# Reading a nanobody's interface with an ASCH domain-containing protein

The starting design is a 116-residue nanobody (VHH) with no reliably predicted way of sitting on its target, an ASCH domain-containing protein. Structures and outcomes here all come from computer prediction, not from experiment.

Target: METTPKESAPLTVTYPGAAYWAFGDSPQMADELGALVVGGIKTATCCSLQAYQQDASSPRIGDYSVILNGRERPLAVIRTTALRLLRFCDVTAEMAAKEGEGDLSLAYWRETHRAFFERAGHWSEEMALVVEEFMLVATL

Starting nanobody: EVKLVESGGGLVQPGGSLRLSCAASGSLSRLNVMGWYRQTPGKQRDLVADISLDGTTNYGDSVKGRFTISRDNTKNTVYLQMNSLKPEDTAVYYCYGLMRSGFEYWGQGTQVTVSS

Co-folded model of the target and the binder:
């Protein structure tokens, strides 16, 4: 979000090739999770290894992403700093807290992500995940 | 919330063609991957084809050269052109969508039957 600074260059010039996307599966979640990124609370996200590999545009270390809010407007720029291969059962409380959801606990993370993967039809304790860590580069 | 709605299935003779479409409804962020899987009774769903936002495509071996996937990002819609259909292509075809965040969506499925 711009405040009262001078006009900045267009995002496509400053961050050429950056992917544009929003967190969550609804406009409300995009707003809520995006706010956590802007607030410095959310510094990680995850998906299954299968989903990561299936998406040709999955992030590489050093890639920029423009995070959109629930109205599909740019909210923040992040940069991917780490990718970690973990099993669901091996996610730690520290990593769960970096996702920034709920009370930040591992128990909350496990409950919500198990429910998600069960709806998708492929949850197991041993399923492989890619955990992406990122840093906030700019608020827009 | 995203919902995927398929259309275009049906009965066709061997050697015929069908075109499937799937629209993502809702005011959500774009789906990073859209595509199609198919399933016969008692078997796992198999990839037919998918396409990423940048246009990168993947095809299952048994359909390569006969099927063409495309997408219209402004309508959040994916299309599957199926040519030279064979009886072994008979299956329920499920629309598939993947958000960057890792959320996956499945349609209800549409029956394709290839029979003389």
């Amino acid at each position: 979000m711009e405040t009262t600074p001078k006009e900045s260059a267009p995002l496509t010039v400053t961050y050429p090739g950056a992917a544009y996307w929003a967190f969550g599966d609804s406009p409300q979640m995009a707003d809520e999770l995006g706010a956590l990124v802007v607030g410095g609370i959310k510094t990680a996200t995850c998906c299954s290894l299968q989903a990561y590999q299936q998406d040709a545009s999955s992030p590489r270390i050093g890639d920029y992403s423009v995070i959109l809010n629930g109205r599909e407007r740019p909210l923040a720029v992040i940069r991917t700093t780490a990718l970690r291969l973990l099993r669901f059962c091996d996610v730690t409380a520290e990593m769960a807290a970096k996702e920034g959801e709920g009370d930040l606990s591992l128990a909350y993370w496990r409950e919500t992500h198990r429910a998600f993967f069960e709806r998708a039809g492929h949850w197991s304790e041993e399923m492989a995940l890619v955990v992406e860590e990122f840093m906030l580069v700019a608020t827009l | 919330e995203v919902k995927l709605v398929e259309s275009g299935g049906g009965l066709v003779q061997p050697g015929g063609s069908l075109r499937l479409s799937c629209a993502a409804s809702g005011s959500l962020s774009r789906l990073n991957v859209m595509g199609w899987y198919r399933q016969t009774p008692g078997k796992q769903r198999d990839l037919v084809a998918d396409i990423s936002l940048d246009g990168t495509t993947n095809y299952g071996d048994s359909v390569k050269g006969r099927f063409t996937i495309s997408r219209d990002n402004t309508k959040n819609t994916v299309y599957l052109q199926m040519n030279s259909l064979k009886p072994e292509d008979t299956a329920v075809y499920y629309c598939y969508g993947l958000m960057r965040s890792g959320f996956e969506y499945w349609g209800q499925g549409t029956q394709v039957t290839v029979s003389s």

Numbering runs sequentially along each chain, not by an antibody scheme. Mutations are always in the nanobody, whose binding loops are CDR1, CDR2 and CDR3. Each variant is compared with its parent, the best design so far.

## Variant 1

Q: CDR3 residues M99 and R100 have no defined partners. What does M99Y+R100V do?

A: It comes out behind in the prediction. Its placement stays uncertain, so contacts offer no explanation.

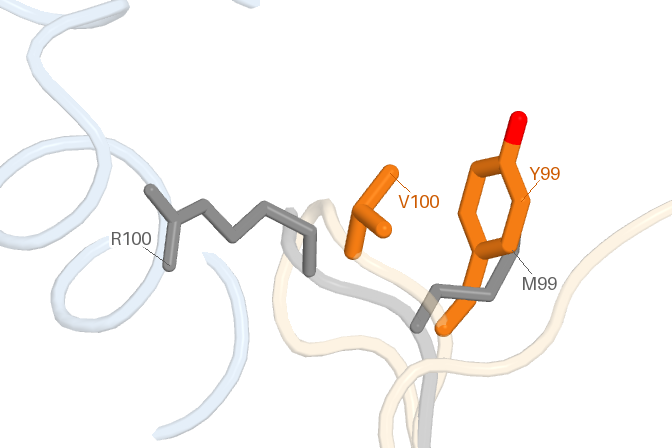
M99Y+R100V, with the old binder laid onto the new pose and no target residue near enough to draw; close-ups show old side chains gray, new ones orange and target residues blue. The close-ups each come from a single predicted structure, whose polar contacts are dashed; the text goes by what most predictions agree on, which may be fewer bonds.

## Variant 2

Q: L98 in CDR3 also lacks a known partner. How does the aromatic replacement L98F fare?

A: It is expected to be a weaker binder. Again there is no dependable pose to interpret.

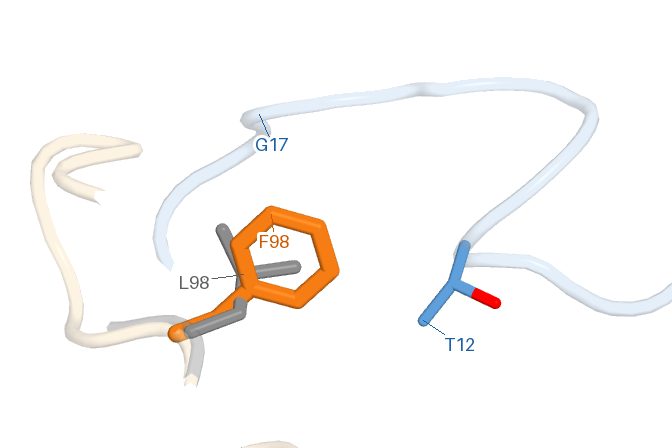
L98F near target T12 and G17, with the old binder laid onto the new pose.

## Variant 3

Q: R30K+R100K keeps the positive charge at two unplaced residues in CDR1 and CDR3. What happens?

A: The modelled interaction gets weaker. The pose remains unsettled, and neither lysine can be singled out.

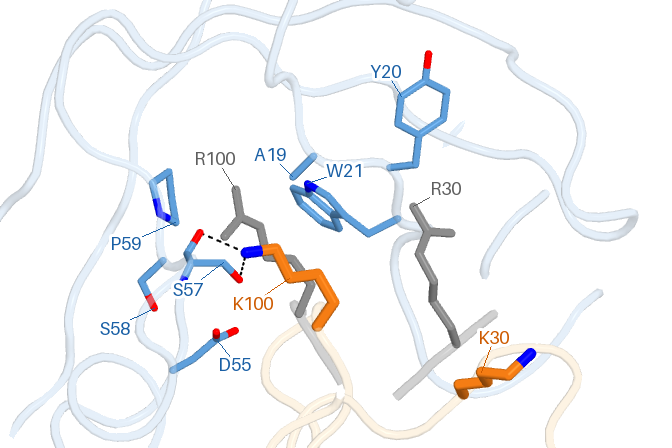
R30K+R100K with target residues including Y20, W21 and D55.

## Variant 4

Q: D54 in CDR2 has no established contact. What follows when D54N removes its charge?

A: The modelled interaction gets stronger, and this becomes the parent. A pose emerges with N54 grazing target loop residue S57. A neutral amide may be easier to accommodate near acidic target D55, though so light a contact explains little.

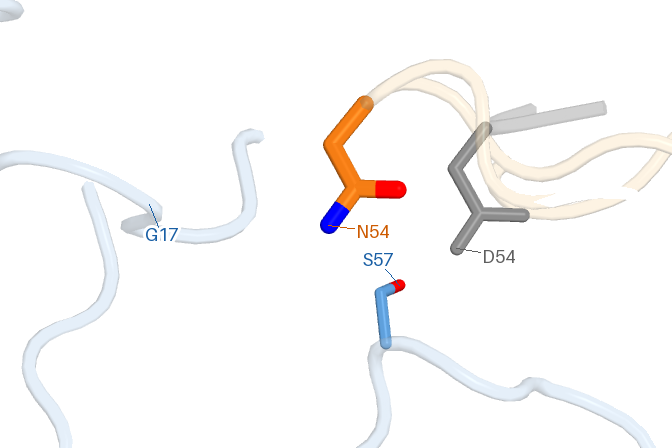
D54N with target G17 and S57.

## Variant 5

Q: In CDR3, M99 rests against target D25, which Y105 only brushes. What about M99N+Y105H?

A: The pair is predicted to destabilize the complex. The pose becomes unreliable, and the two mutations' effects cannot be separated.

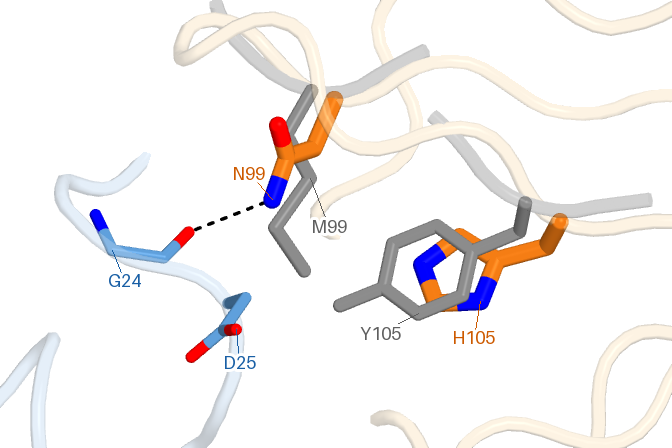
M99N+Y105H with target G24 and D25.

## Variant 6

Q: G102 in CDR3 lies lightly against target C47, A51 and F116. What does adding a ring with G102F do?

A: It comes out behind in the prediction, with no trustworthy placement. The loop, as it stands in this parent, may not accommodate the ring.

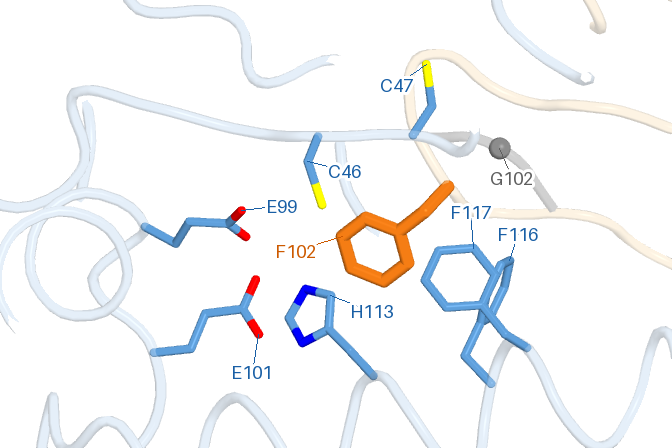
G102F with target residues including C47, H113 and F116.

## Variant 7

Q: N54 grazes target S57. How does the similarly sized but nonpolar N54L compare?

A: A weaker binder is expected, and the pose is uncertain. Since asparagine beats both aspartate and leucine, this position seems to prefer a polar, uncharged side chain.

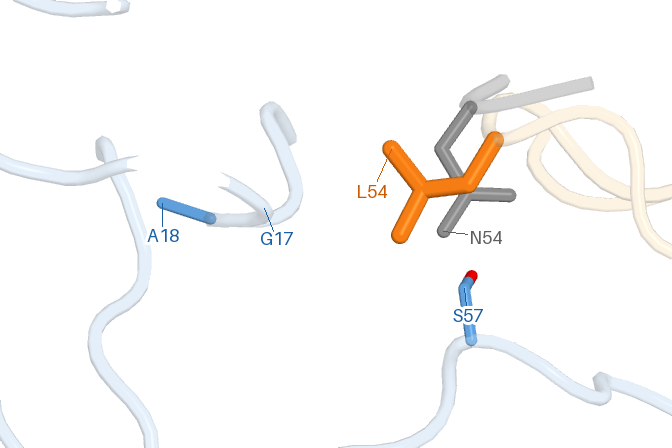
N54L with target G17, A18 and S57.

## Variant 8

Q: L53 in CDR2 skims target Y20, while R100 lies against target W21 and P59 and forms a salt bridge with E132. What does L53I+R100Q do?

A: The modelled interaction gets much weaker, leaving no clear pose. Glutamine cannot form that salt bridge, a plausible cause, although I53 may contribute.

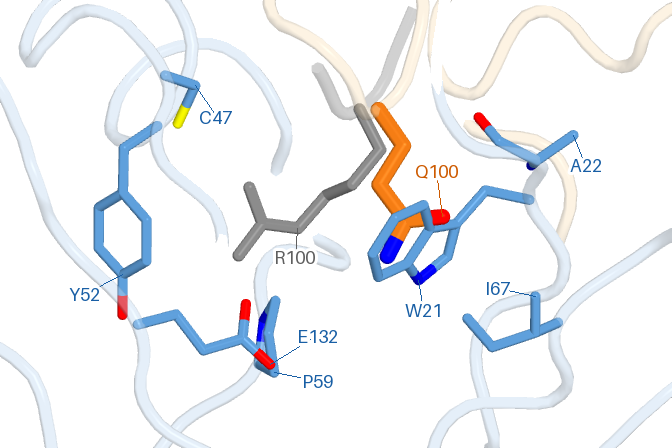
R100Q near target W21, P59 and E132, with the variant laid onto the earlier design's pose.

## Variant 9

Q: In CDR2, S52 lightly meets target D55, A56 and S57, and T56 rests on target A56. How does S52L+T56R fare?

A: It falls far behind in the prediction. No reliable pose remains; the larger side chains may crowd this target loop.

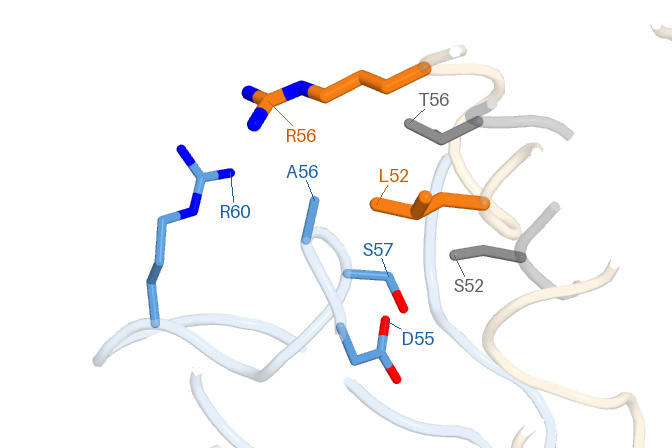
S52L+T56R with target D55, A56, S57 and R60.

## Variant 10

Q: L53 skims target Y20, and S101 in CDR3 brushes target G24, C46, C47 and F116. What about L53P+S101R?

A: It is predicted to destabilize the complex greatly, and its placement is unclear. Proline could distort CDR2, or arginine could overfill the serine's space.

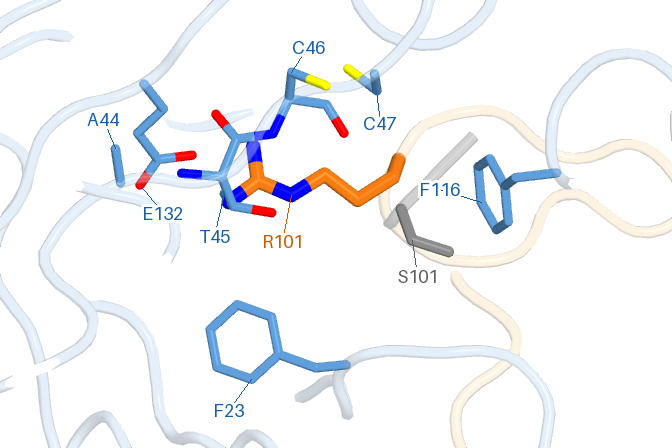
S101R near target C46, C47 and F116, with the variant laid onto the earlier design's pose.

## Variant 11

Q: S52 sits beside target D55 to S57, and Y96 in CDR3 hydrogen-bonds to target Q54. What does shrinking both with S52G+Y96S do?

A: A much weaker binder is expected, with no settled pose. Serine is probably too short to reach Q54, and glycine may loosen CDR2.

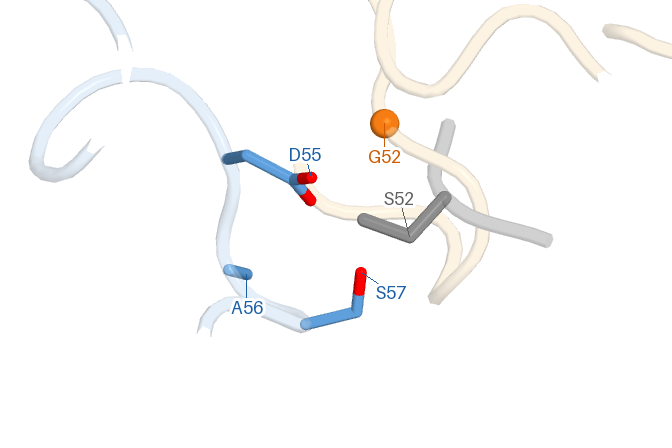
S52G with target D55, A56 and S57.

## Variant 12

Q: M99 contacts target D25, and R100 engages target W21, P59 and E132. How does the aromatic pair M99Y+R100W compare?

A: The modelled interaction weakens sharply, and the pose is in doubt. Losing the charge that pairs with E132 may matter, as may the added bulk.

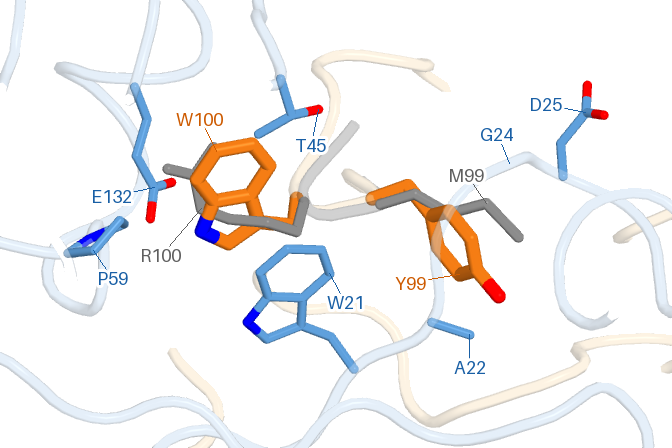
M99Y+R100W with target residues including W21, D25 and E132.

## Variant 13

Q: In CDR1, L28 nestles against target A22 and S26, while R30 skims target Y20, L68 and E72. What does L28I+R30I do?

A: It is predicted to destabilize the complex, with no firm placement. Isoleucine's branching near the backbone may fit poorly, or the charge near E72 may be missed.

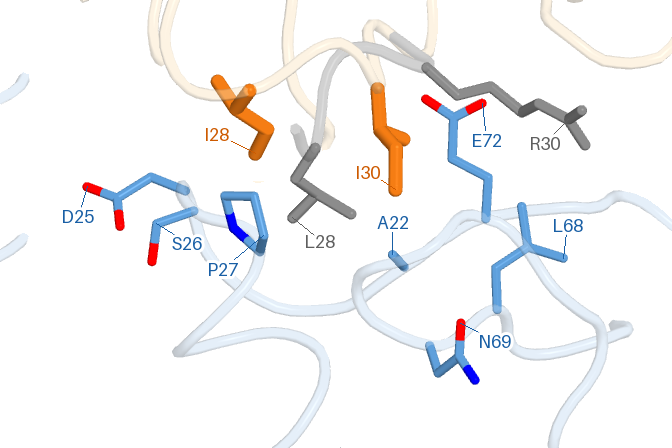
L28I+R30I with target residues including A22, S26 and E72.

## Variant 14

Q: M99 rests on target D25, and G102 lightly touches target C47, A51 and F116. What happens with M99N+G102F?

A: The modelled interaction gets much stronger, making this the parent. N99 hydrogen-bonds to the backbone of target G24, and F102 packs against target C47, A51 and Y52. G102F alone lost on the same parent, so N99 may position the loop to accept the ring.

Contacts also shift elsewhere. The backbone hydrogen bond to target E72 passes from S29 to L28, D50 bonds to target Q54, and S52 settles against target A56. L98 leaves target A51, and F103 leaves target R119.

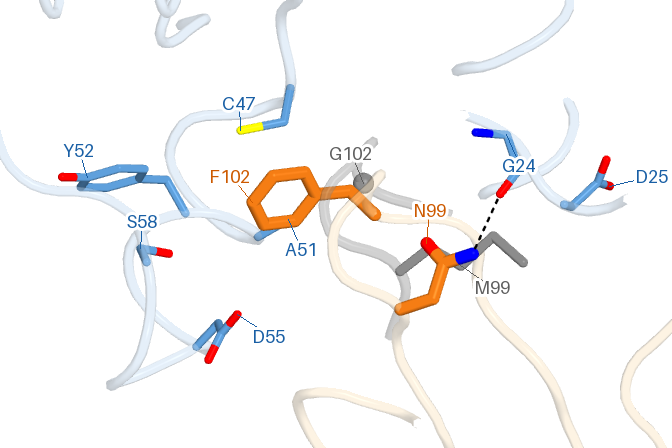
M99N+G102F with target residues including G24, C47, A51 and Y52.

## Variant 15

Q: T56 rests on target A56, and R100 still engages target W21, P59 and E132. What about T56A+R100K?

A: It comes out far behind in the prediction. The new alanine only grazes target A56, and K100 keeps W21 but loses P59 and the salt bridge. L28, S101 and F102 each lose a contact too. Positive charge alone may not replace arginine's reach and flat tip, though T56A could share responsibility.

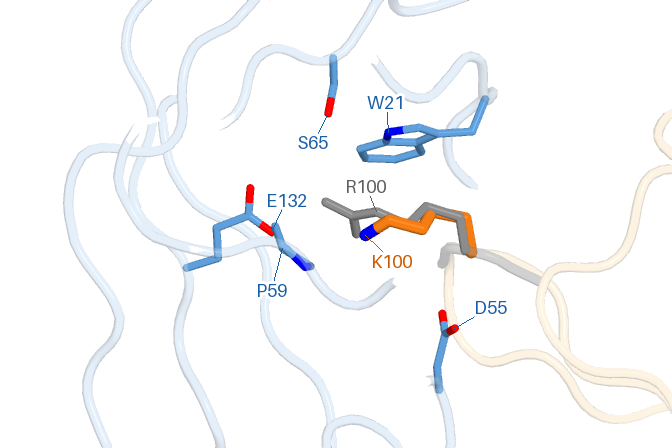
R100K with target residues including W21, P59 and E132.

## Variant 16

Q: S52 now packs against target A56 and hydrogen-bonds to its backbone. How does S52N fare?

A: It is expected to be a much weaker binder. N52 still packs on A56 but bonds to target D55 and S57 instead, and nanobody N32 gains a bond to S57. Meanwhile S101 loses its bond to the backbone of target A22. The larger amide may nudge the nanobody out of position, a cost that new hydrogen bonds do not repay.

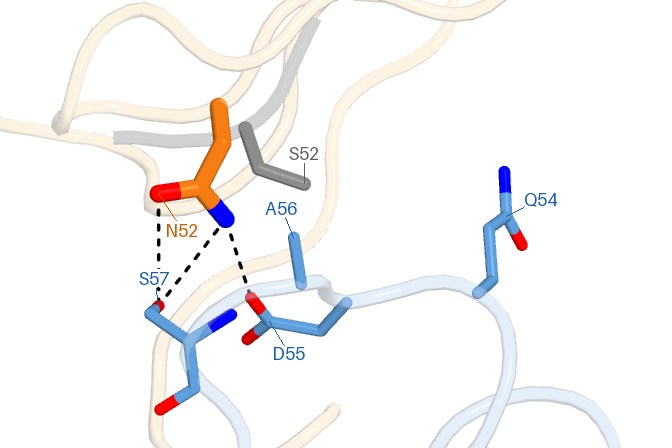
S52N with target Q54, D55, A56 and S57.

## Variant 17

Q: Y96 packs against and hydrogen-bonds to target Q54, while S101 bonds to the backbone of target A22 and G24 and rests on G24. What does Y96F+S101R do?

A: It is predicted to destabilize the complex severely, leaving no dependable pose. Both hydroxyls disappear and arginine adds bulk, so either mutation could be responsible.

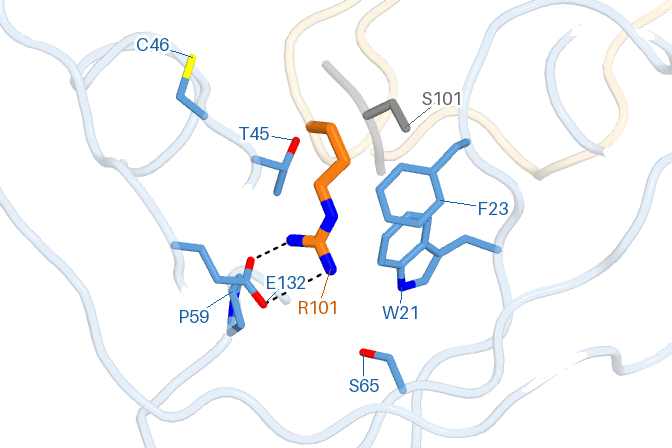
S101R with target residues including W21, F23 and C46.

## Variant 18

Q: F102 packs against target C47, A51 and Y52, and Y105 brushes target D25. How does F102K+Y105N compare?

A: It comes out ahead in the prediction and is kept. K102 loses Y52 but retains C47 and A51, adding a salt bridge with target D55 and a hydrogen bond to target S58. N105 makes no lasting contact. Lysine's greasy stem and charged tip seem to suit this mixed surface, though its effect is not isolated.

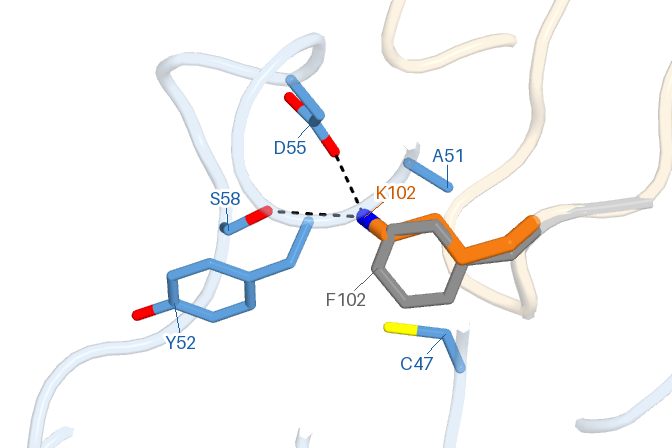
F102K with target C47, A51, Y52, D55 and S58.

## The resulting design

The best design overall is variant 18, carrying D54N+M99N+G102K+Y105N relative to the start. It is expected to be a much stronger binder than the starting nanobody, and its interface is predicted with confidence.

Final nanobody: EVKLVESGGGLVQPGGSLRLSCAASGSLSRLNVMGWYRQTPGKQRDLVADISLNGTTNYGDSVKGRFTISRDNTKNTVYLQMNSLKPEDTAVYYCYGLNRSKFENWGQGTQVTVSS

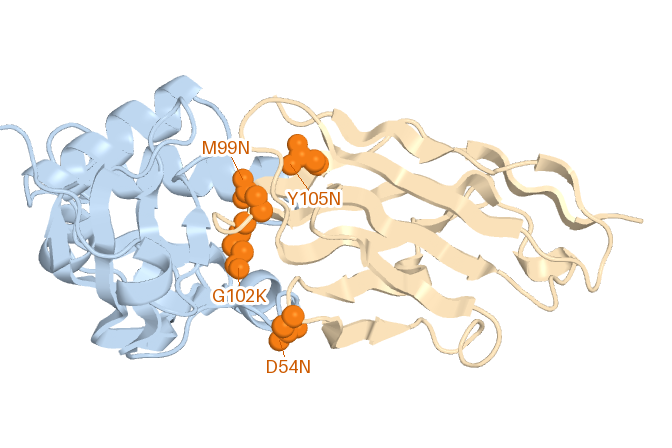
The whole final complex, with the target pale blue, the binder pale orange and side chains that differ from the start as orange spheres.

## What this target wants

The predictions favor a CDR3 that combines small polar residues with well-placed positive charges. N99 and S101 hydrogen-bond to the backbone of target G24. R100 lies on target W21 and P59 and pairs with E132, while K102 spans target C47 and A51 to reach D55. Aromatic F103 covers target G24, D25, M29 and F116, and the hydroxyl-bearing ring of Y96 joins D50 in bonding to target Q54.

Against the target's D55 to S57 loop, the models favor compact, uncharged polar side chains in CDR2: S52, N54 and T56. In CDR1, N32 and V33 meet target D55, and nonpolar L28 lies against target A22, D25 to P27 and E72.

The predictions argue against aspartate or leucine at nanobody position 54 and asparagine at 52. Every variant replacing R100, S101, Y96 or T56 also falls behind, although each carries a second mutation. Finally, the models favor judging neighbors together: a ring at 102 loses alone but wins alongside N99.